User: What is the starting design, and how does it sit on its target, the calcium-binding protein calerythrin?
Target: MDLVAKKLARRFQAWDYDGNGVIEQVDFIRRARRLAVGLGYAIGSPEHQVVHETLVHQWDSLATAADTDDNGKITEPEYVAAFTSLIVDHPEAFEELYAPLIRLTMHLADADGDGRLDRAEWLNWATGYLGQSADEASTSFDLLDHNGDGHVTTEEALNGIREFYLGTDPAADANLLLGSLD
Starting nanobody: QVQLVESGGGLVQAGDSLRVSCAGSGFTFNILFDGWFRQAPGKEREFVASILDDGFTIYADSVRGRFTISRDNAESMMYLQMNSLKPEDTAVYYCAALRVKPPSLKPRDGSFYWGQGTQVTVSS

Predicted structure:
Amino acid sequence: MDLVAKKLARRFQAWDYDGNGVIEQVDFIRRARRLAVGLGYAIGSPEHQVVHETLVHQWDSLATAADTDDNGKITEPEYVAAFTSLIVDHPEAFEELYAPLIRLTMHLADADGDGRLDRAEWLNWATGYLGQSADEASTSFDLLDHNGDGHVTTEEALNGIREFYLGTDPAADANLLLGSLD
Amino acid sequence: QVQLVESGGGLVQAGDSLRVSCAGSGFTFNILFDGWFRQAPGKEREFVASILDDGFTIYADSVRGRFTISRDNAESMMYLQMNSLKPEDTAVYYCAALRVKPPSLKPRDGSFYWGQGTQVTVSS
Repeated sequence: MDLVAKKLARRFQAWDYDGNGVIEQVDFIRRARRLAVGLGYAIGSPEHQVVHETLVHQWDSLATAADTDDNGKITEPEYVAAFTSLIVDHPEAFEELYAPLIRLTMHLADADGDGRLDRAEWLNWATGYLGQSADEASTSFDLLDHNGDGHVTTEEALNGIREFYLGTDPAADANLLLGSLD
Repeated sequence: QVQLVESGGGLVQAGDSLRVSCAGSGFTFNILFDGWFRQAPGKEREFVASILDDGFTIYADSVRGRFTISRDNAESMMYLQMNSLKPEDTAVYYCAALRVKPPSLKPRDGSFYWGQGTQVTVSS
């Protein structure tokens, strides 16, 4: 549990924009706007609306599992427990709930439509969707670009994200997707 | 040549049901994203529902639980079943399908093919 709990706590910190110890629906809405703008889409565009509904859907699923007093705020312990119950204990739910949304948002980031993201496209997507800093996004690109050809395929990225959330191998490169766990 | 054609709109009473359809040609539904948007007079076009290539569905909050999107790939059809209609659902309904992007497609070029729209009017 230590590794998985550390990874989920790190993911919570990526959502918790102002560092106040809770995440709320507005954090997901704000992230969706940032992602769309970072990809070059206008606020209110159909693309922004799709990304918005995608992230609000993720918030709704999480809040249903985590927000036991229905106050619209989720603490880090609540996040870790809820995500464990929703995804870690039911890994098929990752494929049903998260994987399609990742594929869709990466397609919107893929400017030339070749099923791969170059470094610039990855930085736009990863800083928006994953909440990475630019340095973290550059590092994660290098970790995911296994063959060094300057591209990360949608499936390579999805596998890395899956391993980050569900993997138990302490040596896996995907553990560093959001920087050091320490 | 991609073409999307909506049909099935009309005038109904609040509380009624209506199904709108989208016929596609020049592509196969089931690529990454097919969906519905709507535009009320004087308002911006807004997302309604989508269905992704693996069948995953997403709905706007305002229609969740009342509308159901579905797709028939063999017939190149997409549907939106609209139940418990409200006057606020009055709009032109547009189907949309995600474009396969050519190199250097810019954001202002848009990501979607669009139909011409079908009017749905819900009276009190």

Reply: All structures and binding outcomes here are computed, not measured. Numbering runs sequentially along each chain, not by an antibody scheme.

The nanobody lies across a mostly helical surface. Its CDR1 and CDR2 cover a largely nonpolar patch including target Val50, Pro100 and Leu104. Its CDR3 reaches target Tyr41, Pro46 and Glu47, while framework Arg45 and Phe47 hydrogen-bond through their backbones to target Gln49.

User: What's the likely effect of Pro102 to Thr in the binder's CDR3?

Reply: Likely no real change in binding. The proline only grazes target Asp112, and threonine finds no lasting partner, so little seems at stake here. Binder Pro107 also lets go of target Gly40. The starting design remains the reference.

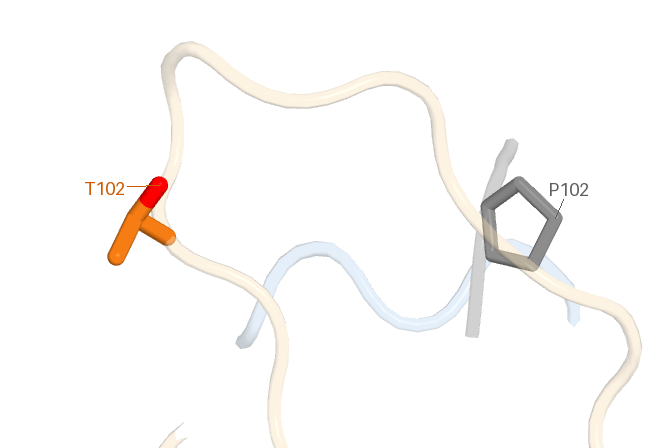
Pro102 to Thr, old binder overlaid on the new pose, with the old side chain gray, the new orange, and no target residue (blue in close-ups) near enough to draw. These views use one predicted model apiece and draw its polar contacts as dashes; the text follows the consensus of the predictions, so the two can differ.

User: If CDR2's Phe56 became Leu, would binding suffer?

Reply: No, predicted binding improves greatly. Phenylalanine touches target His57, Glu96, Leu97, Pro100 and Leu101, whereas leucine keeps only His57 and Leu101. Binder Ile58 also trades target Leu101 for His57. Despite touching less, a smaller nonpolar side chain may let the loop settle more comfortably. This candidate becomes the reference.

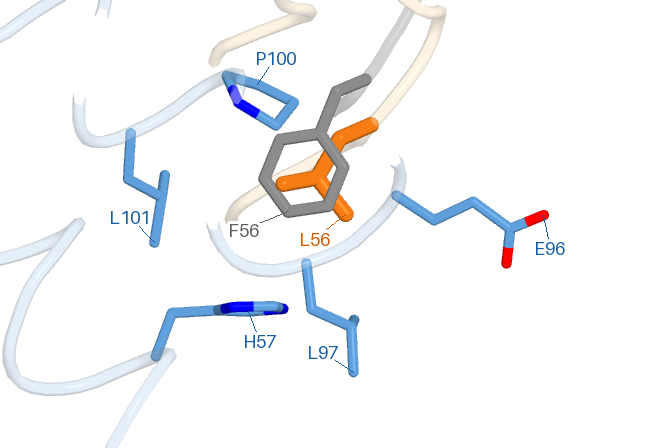
Phe56 to Leu beside target His57, Glu96, Leu97, Pro100 and Leu101.

User: True or false: Phe112 to Val in CDR3 would boost affinity.

Reply: False; predicted affinity falls sharply. The ring rests against target Pro46 and Glu47, and with valine the complex cannot be modelled reliably. Valine is probably too short to replace that broad surface.

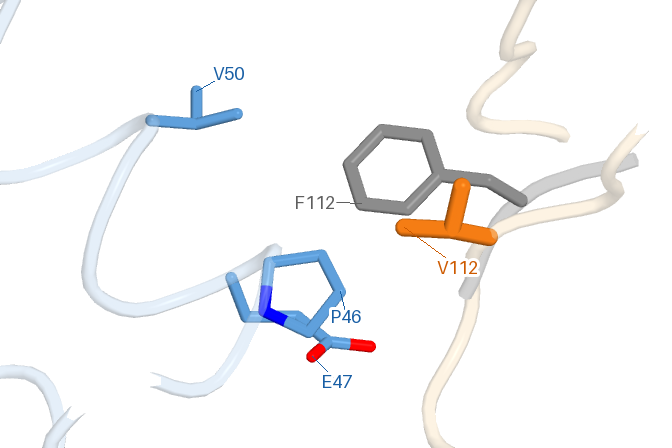
Phe112 to Val with target Pro46, Glu47 and Val50.

User: Which way does affinity shift with binder Phe33 to Ile, Leu52 to Gly and Pro107 to Ile together?

Reply: Steeply downward, by prediction. In the reference, Phe33 in CDR1 meets target Val50 and Leu104, Leu52 in CDR2 meets Pro100 and Leu104, and Pro107 in CDR3 meets Tyr41. The candidate has no trustworthy pose. Lost nonpolar packing is a plausible cause, but no single substitution can be blamed.

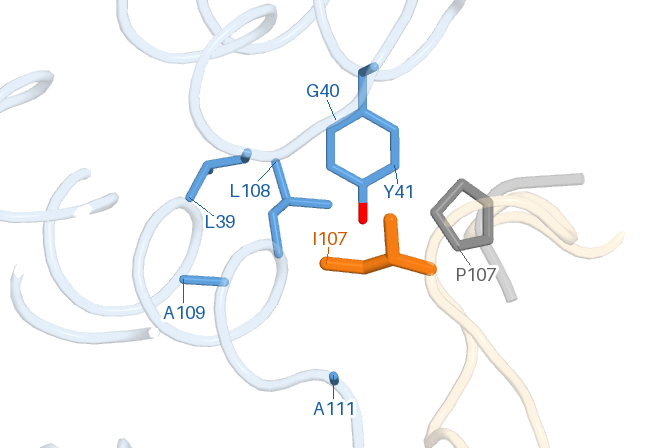
Pro107 to Ile near target Leu39, Gly40, Tyr41 and Leu108.

User: What's the likely effect of binder Ile31 to Val, Thr57 to Lys and Ser104 to Lys?

Reply: Likely a gain in binding. Position 31 in CDR1 and position 104 in CDR3 have no stable contact before or after, and position 57 in CDR2 just brushes target His57 either way. The contacts don't explain the gain, and the credit belongs to the set. All three carry forward in the new reference.

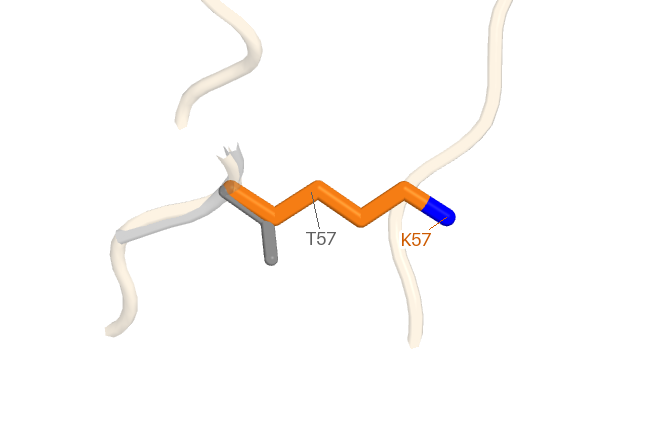
Thr57 to Lys, with no target residue close enough to show.

User: If the binder's Leu56 became Arg, would binding suffer?

Reply: Yes, predicted binding suffers badly. Leucine lies against target His57. Arginine instead leans on target Leu97 and hydrogen-bonds to the backbones of Glu96 and Leu97, while binder Leu52 loses target Leu104. The new bonds apparently cannot pay for placing a long, charged side chain beside a nonpolar patch. Leucine stays.

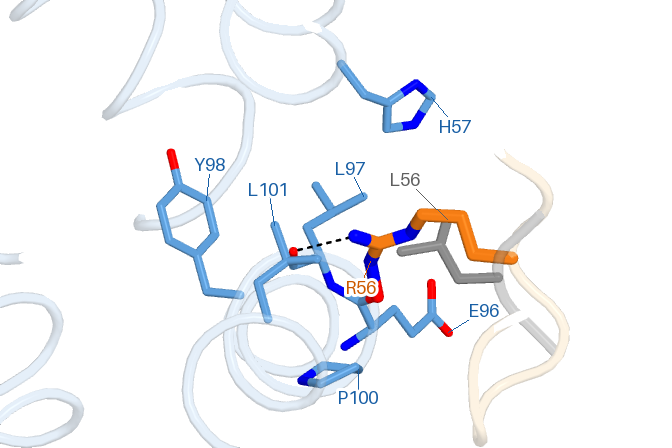
Leu56 to Arg among target His57, Glu96, Leu97, Pro100 and Leu101.

User: True or false: Tyr59 to Lys in CDR2 would boost affinity.

Reply: False; predicted affinity stays level. Both side chains merely skim target Glu53, and lysine forms no salt bridge despite its opposite charge. The reference is unchanged.

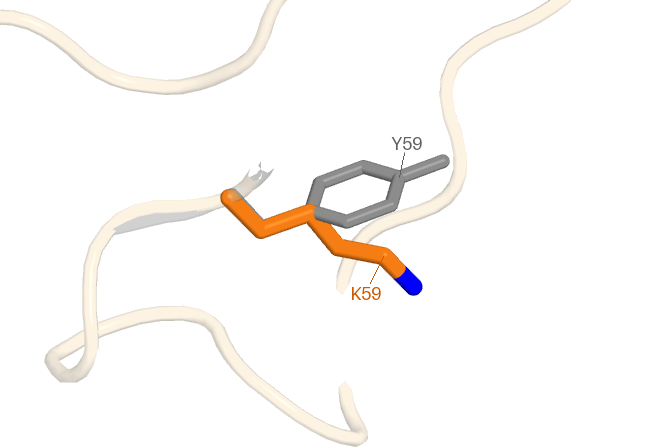
Tyr59 to Lys, with no target residue within drawing range.

User: Predict the direction in which Ile58 to Val, also in CDR2, shifts affinity.

Reply: Upward; affinity likely rises. Valine keeps isoleucine's contacts with target Glu53, Thr54 and His57. Binder Phe47 picks up target Val50, Leu98 picks up Leu104, and Pro107 picks up Gly40, though Leu56 leaves His57. Trimming one methyl group may let the surfaces close together. This is the new reference.

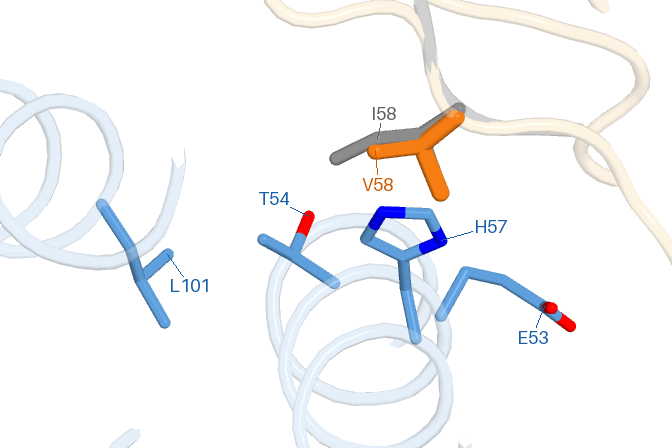
Ile58 to Val against target Glu53, Thr54, His57 and Leu101.

User: What's the likely effect of binder Phe33 to Thr, Pro107 to Arg and Phe112 to Pro?

Reply: Likely a large loss in binding. Position 33 gives up target Val50 and Leu104, position 107 gives up Gly40 and Tyr41, and position 112 keeps Pro46 but not Glu47. The binder shifts, and its salt bridge to target Arg103 passes from Asp53 to Asp54. The new contacts seem a poor exchange for the lost packing, though the substitutions cannot be judged separately.

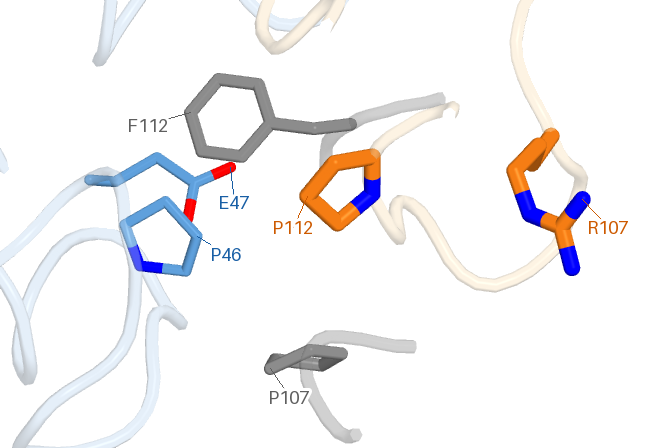
Phe112 to Pro and Pro107 to Arg with target Pro46 and Glu47, the old binder overlaid on the new pose.

User: If CDR3's Arg99 became Tyr, would binding suffer?

Reply: Yes, it is expected to suffer greatly. Arginine hardly reaches target His107, while the tyrosine residue makes a backbone hydrogen bond to it. Binder Phe112 gains target Val50, but Phe33 and Leu52 both lose target Leu104, and Asp53 loses Pro100. The substitution may unseat the other loops from the nonpolar patch.

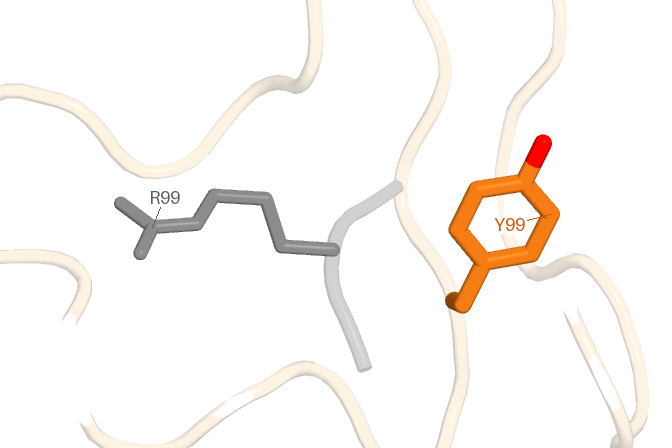
Arg99 to Tyr, old binder overlaid on the new pose, with no target residue near enough to appear.

User: True or false: binder Lys57 to Asp, Lys104 to Arg and Phe112 to Gln would boost affinity.

Reply: False; computed affinity drops heavily, and no dependable pose emerges. In the reference, Lys57 only brushes target His57, and Lys104 brushes Ala111 and Asp112. Removing Phe112's ring from target Pro46 and Glu47 is the natural suspect, given the valine result, but the charge reversal at 57 could contribute.

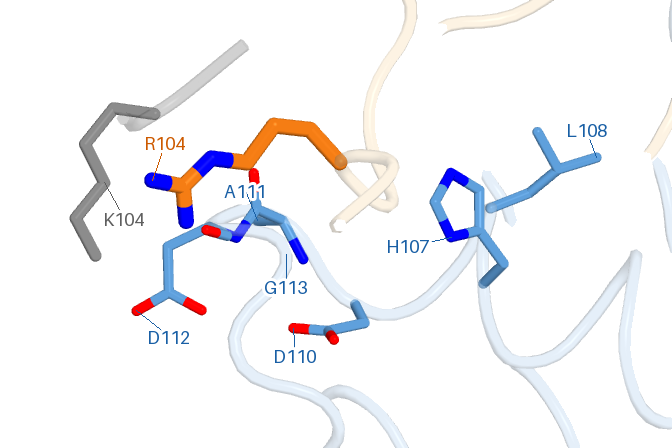
Lys104 to Arg near target His107, Ala111 and Asp112, the candidate overlaid on the reference pose.

User: Which way does the binder's Pro107 to Leu shift affinity?

Reply: Downward; affinity likely drops. Proline nestles against target Gly40 and Tyr41, which leucine only grazes. Its compact ring probably both fits this target loop and holds CDR3 in shape, so it stays.

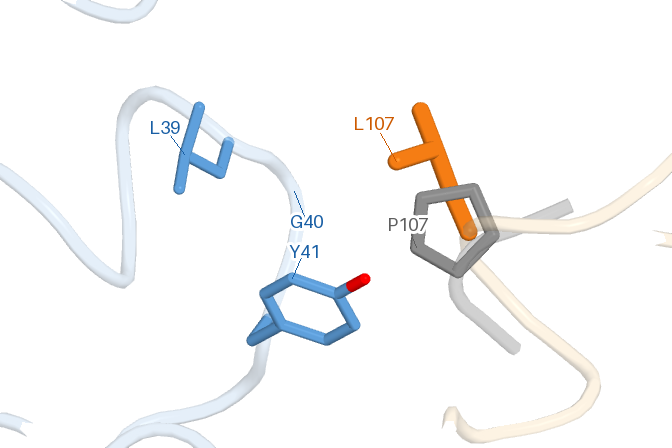
Pro107 to Leu beside target Leu39, Gly40 and Tyr41.

User: What's the likely effect of the binder's Phe112 to Ile?

Reply: Likely a severe loss in binding. Isoleucine keeps target Glu47 but loses Pro46. Binder Ser111 also loses its hydrogen bond to target Tyr41 and its packing against Glu47, and Pro107 leaves Tyr41. Being nonpolar is apparently not enough; the ring seems to brace this stretch of CDR3.

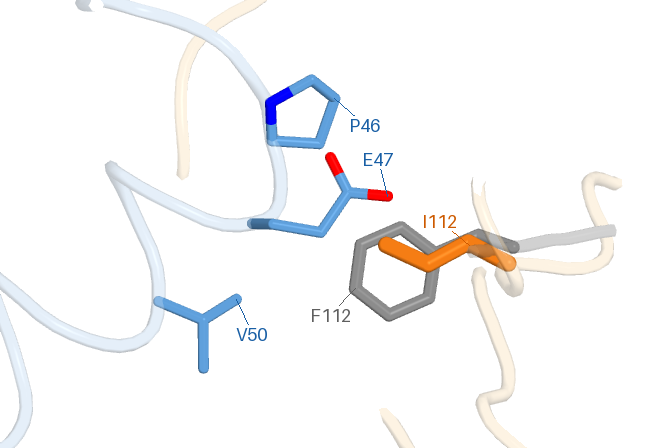
Phe112 to Ile with target Pro46, Glu47 and Val50.

User: If binder Leu52 became Asn, Arg99 became Val and Ser111 became Tyr, would binding suffer?

Reply: Yes, severely in the prediction, with no credible pose. A polar residue replaces the leucine covering target Pro100 and Leu104, and a bulky ring replaces the serine hydrogen-bonding to Tyr41 and Glu47. Arg99 has only marginal contact with target His107, yet may support its loop. Any of these could be responsible.

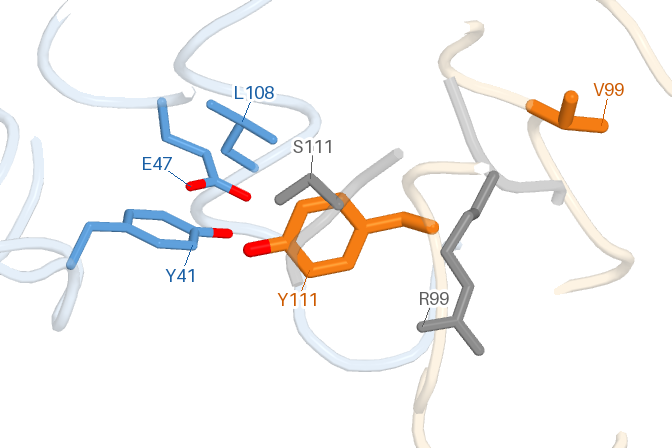
Ser111 to Tyr and Arg99 to Val with target Tyr41, Glu47 and Leu108, the candidate overlaid on the reference pose.

User: True or false: the binder's Leu52 to Trp would boost affinity.

Reply: False; predicted affinity goes far down. Tryptophan keeps target Pro100 and Leu104 and adds Val50, Thr54 and Leu101. However, binder Phe33 loses target Leu104, Asp53 loses Pro100, and Val58 loses Thr54. The large ring seems to crowd out its neighbors.

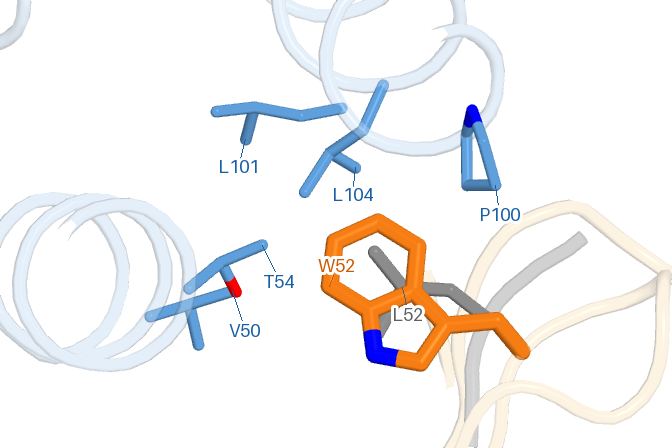
Leu52 to Trp among target Val50, Thr54, Pro100, Leu101 and Leu104.

User: Which design comes out best overall?

Reply: The reference carrying Ile31 to Val, Phe56 to Leu, Thr57 to Lys, Ile58 to Val and Ser104 to Lys. It is predicted to bind far better than the start, with a confidently modelled interface.
Final nanobody: QVQLVESGGGLVQAGDSLRVSCAGSGFTFNVLFDGWFRQAPGKEREFVASILDDGLKVYADSVRGRFTISRDNAESMMYLQMNSLKPEDTAVYYCAALRVKPPKLKPRDGSFYWGQGTQVTVSS

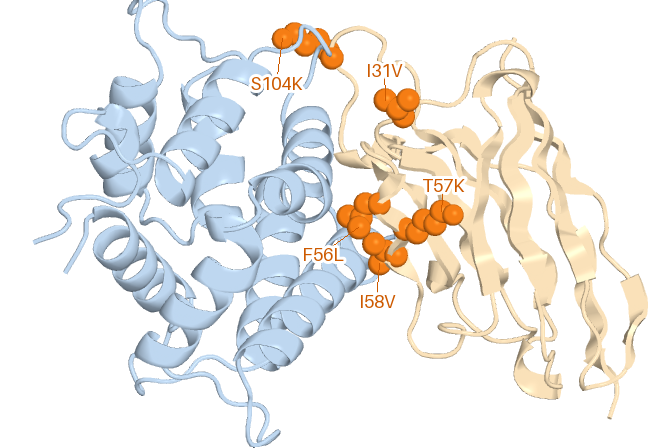
The final complex, target pale blue and binder pale orange, with side chains that differ from the start as orange spheres.

User: What does this target want from a binder?

Reply: The predictions favor closely fitted nonpolar side chains over target Val50, Pro100 and Leu104: binder Phe33, Leu52 and Leu56, with a small Val58 alongside. In CDR3 they favor aromatic Phe112 on target Pro46 and Glu47, compact Pro107 against Gly40 and Tyr41, and a small hydrogen-bonding Ser111, although Phe33 and Ser111 are only ever changed in combination. Binder Asp53's salt bridge to target Arg103 and the framework's bonds to target Gln49 complete the modelled interface, untested by substitution.

Binder positions 59 and 102 tolerate the changes tried. The predictions argue against extra bulk at 52, an aromatic ring or arginine at 56, tyrosine at 99, and replacing Pro107 or Phe112. They favor substitutions that leave their neighbors well seated, even when the new side chain touches less of the target.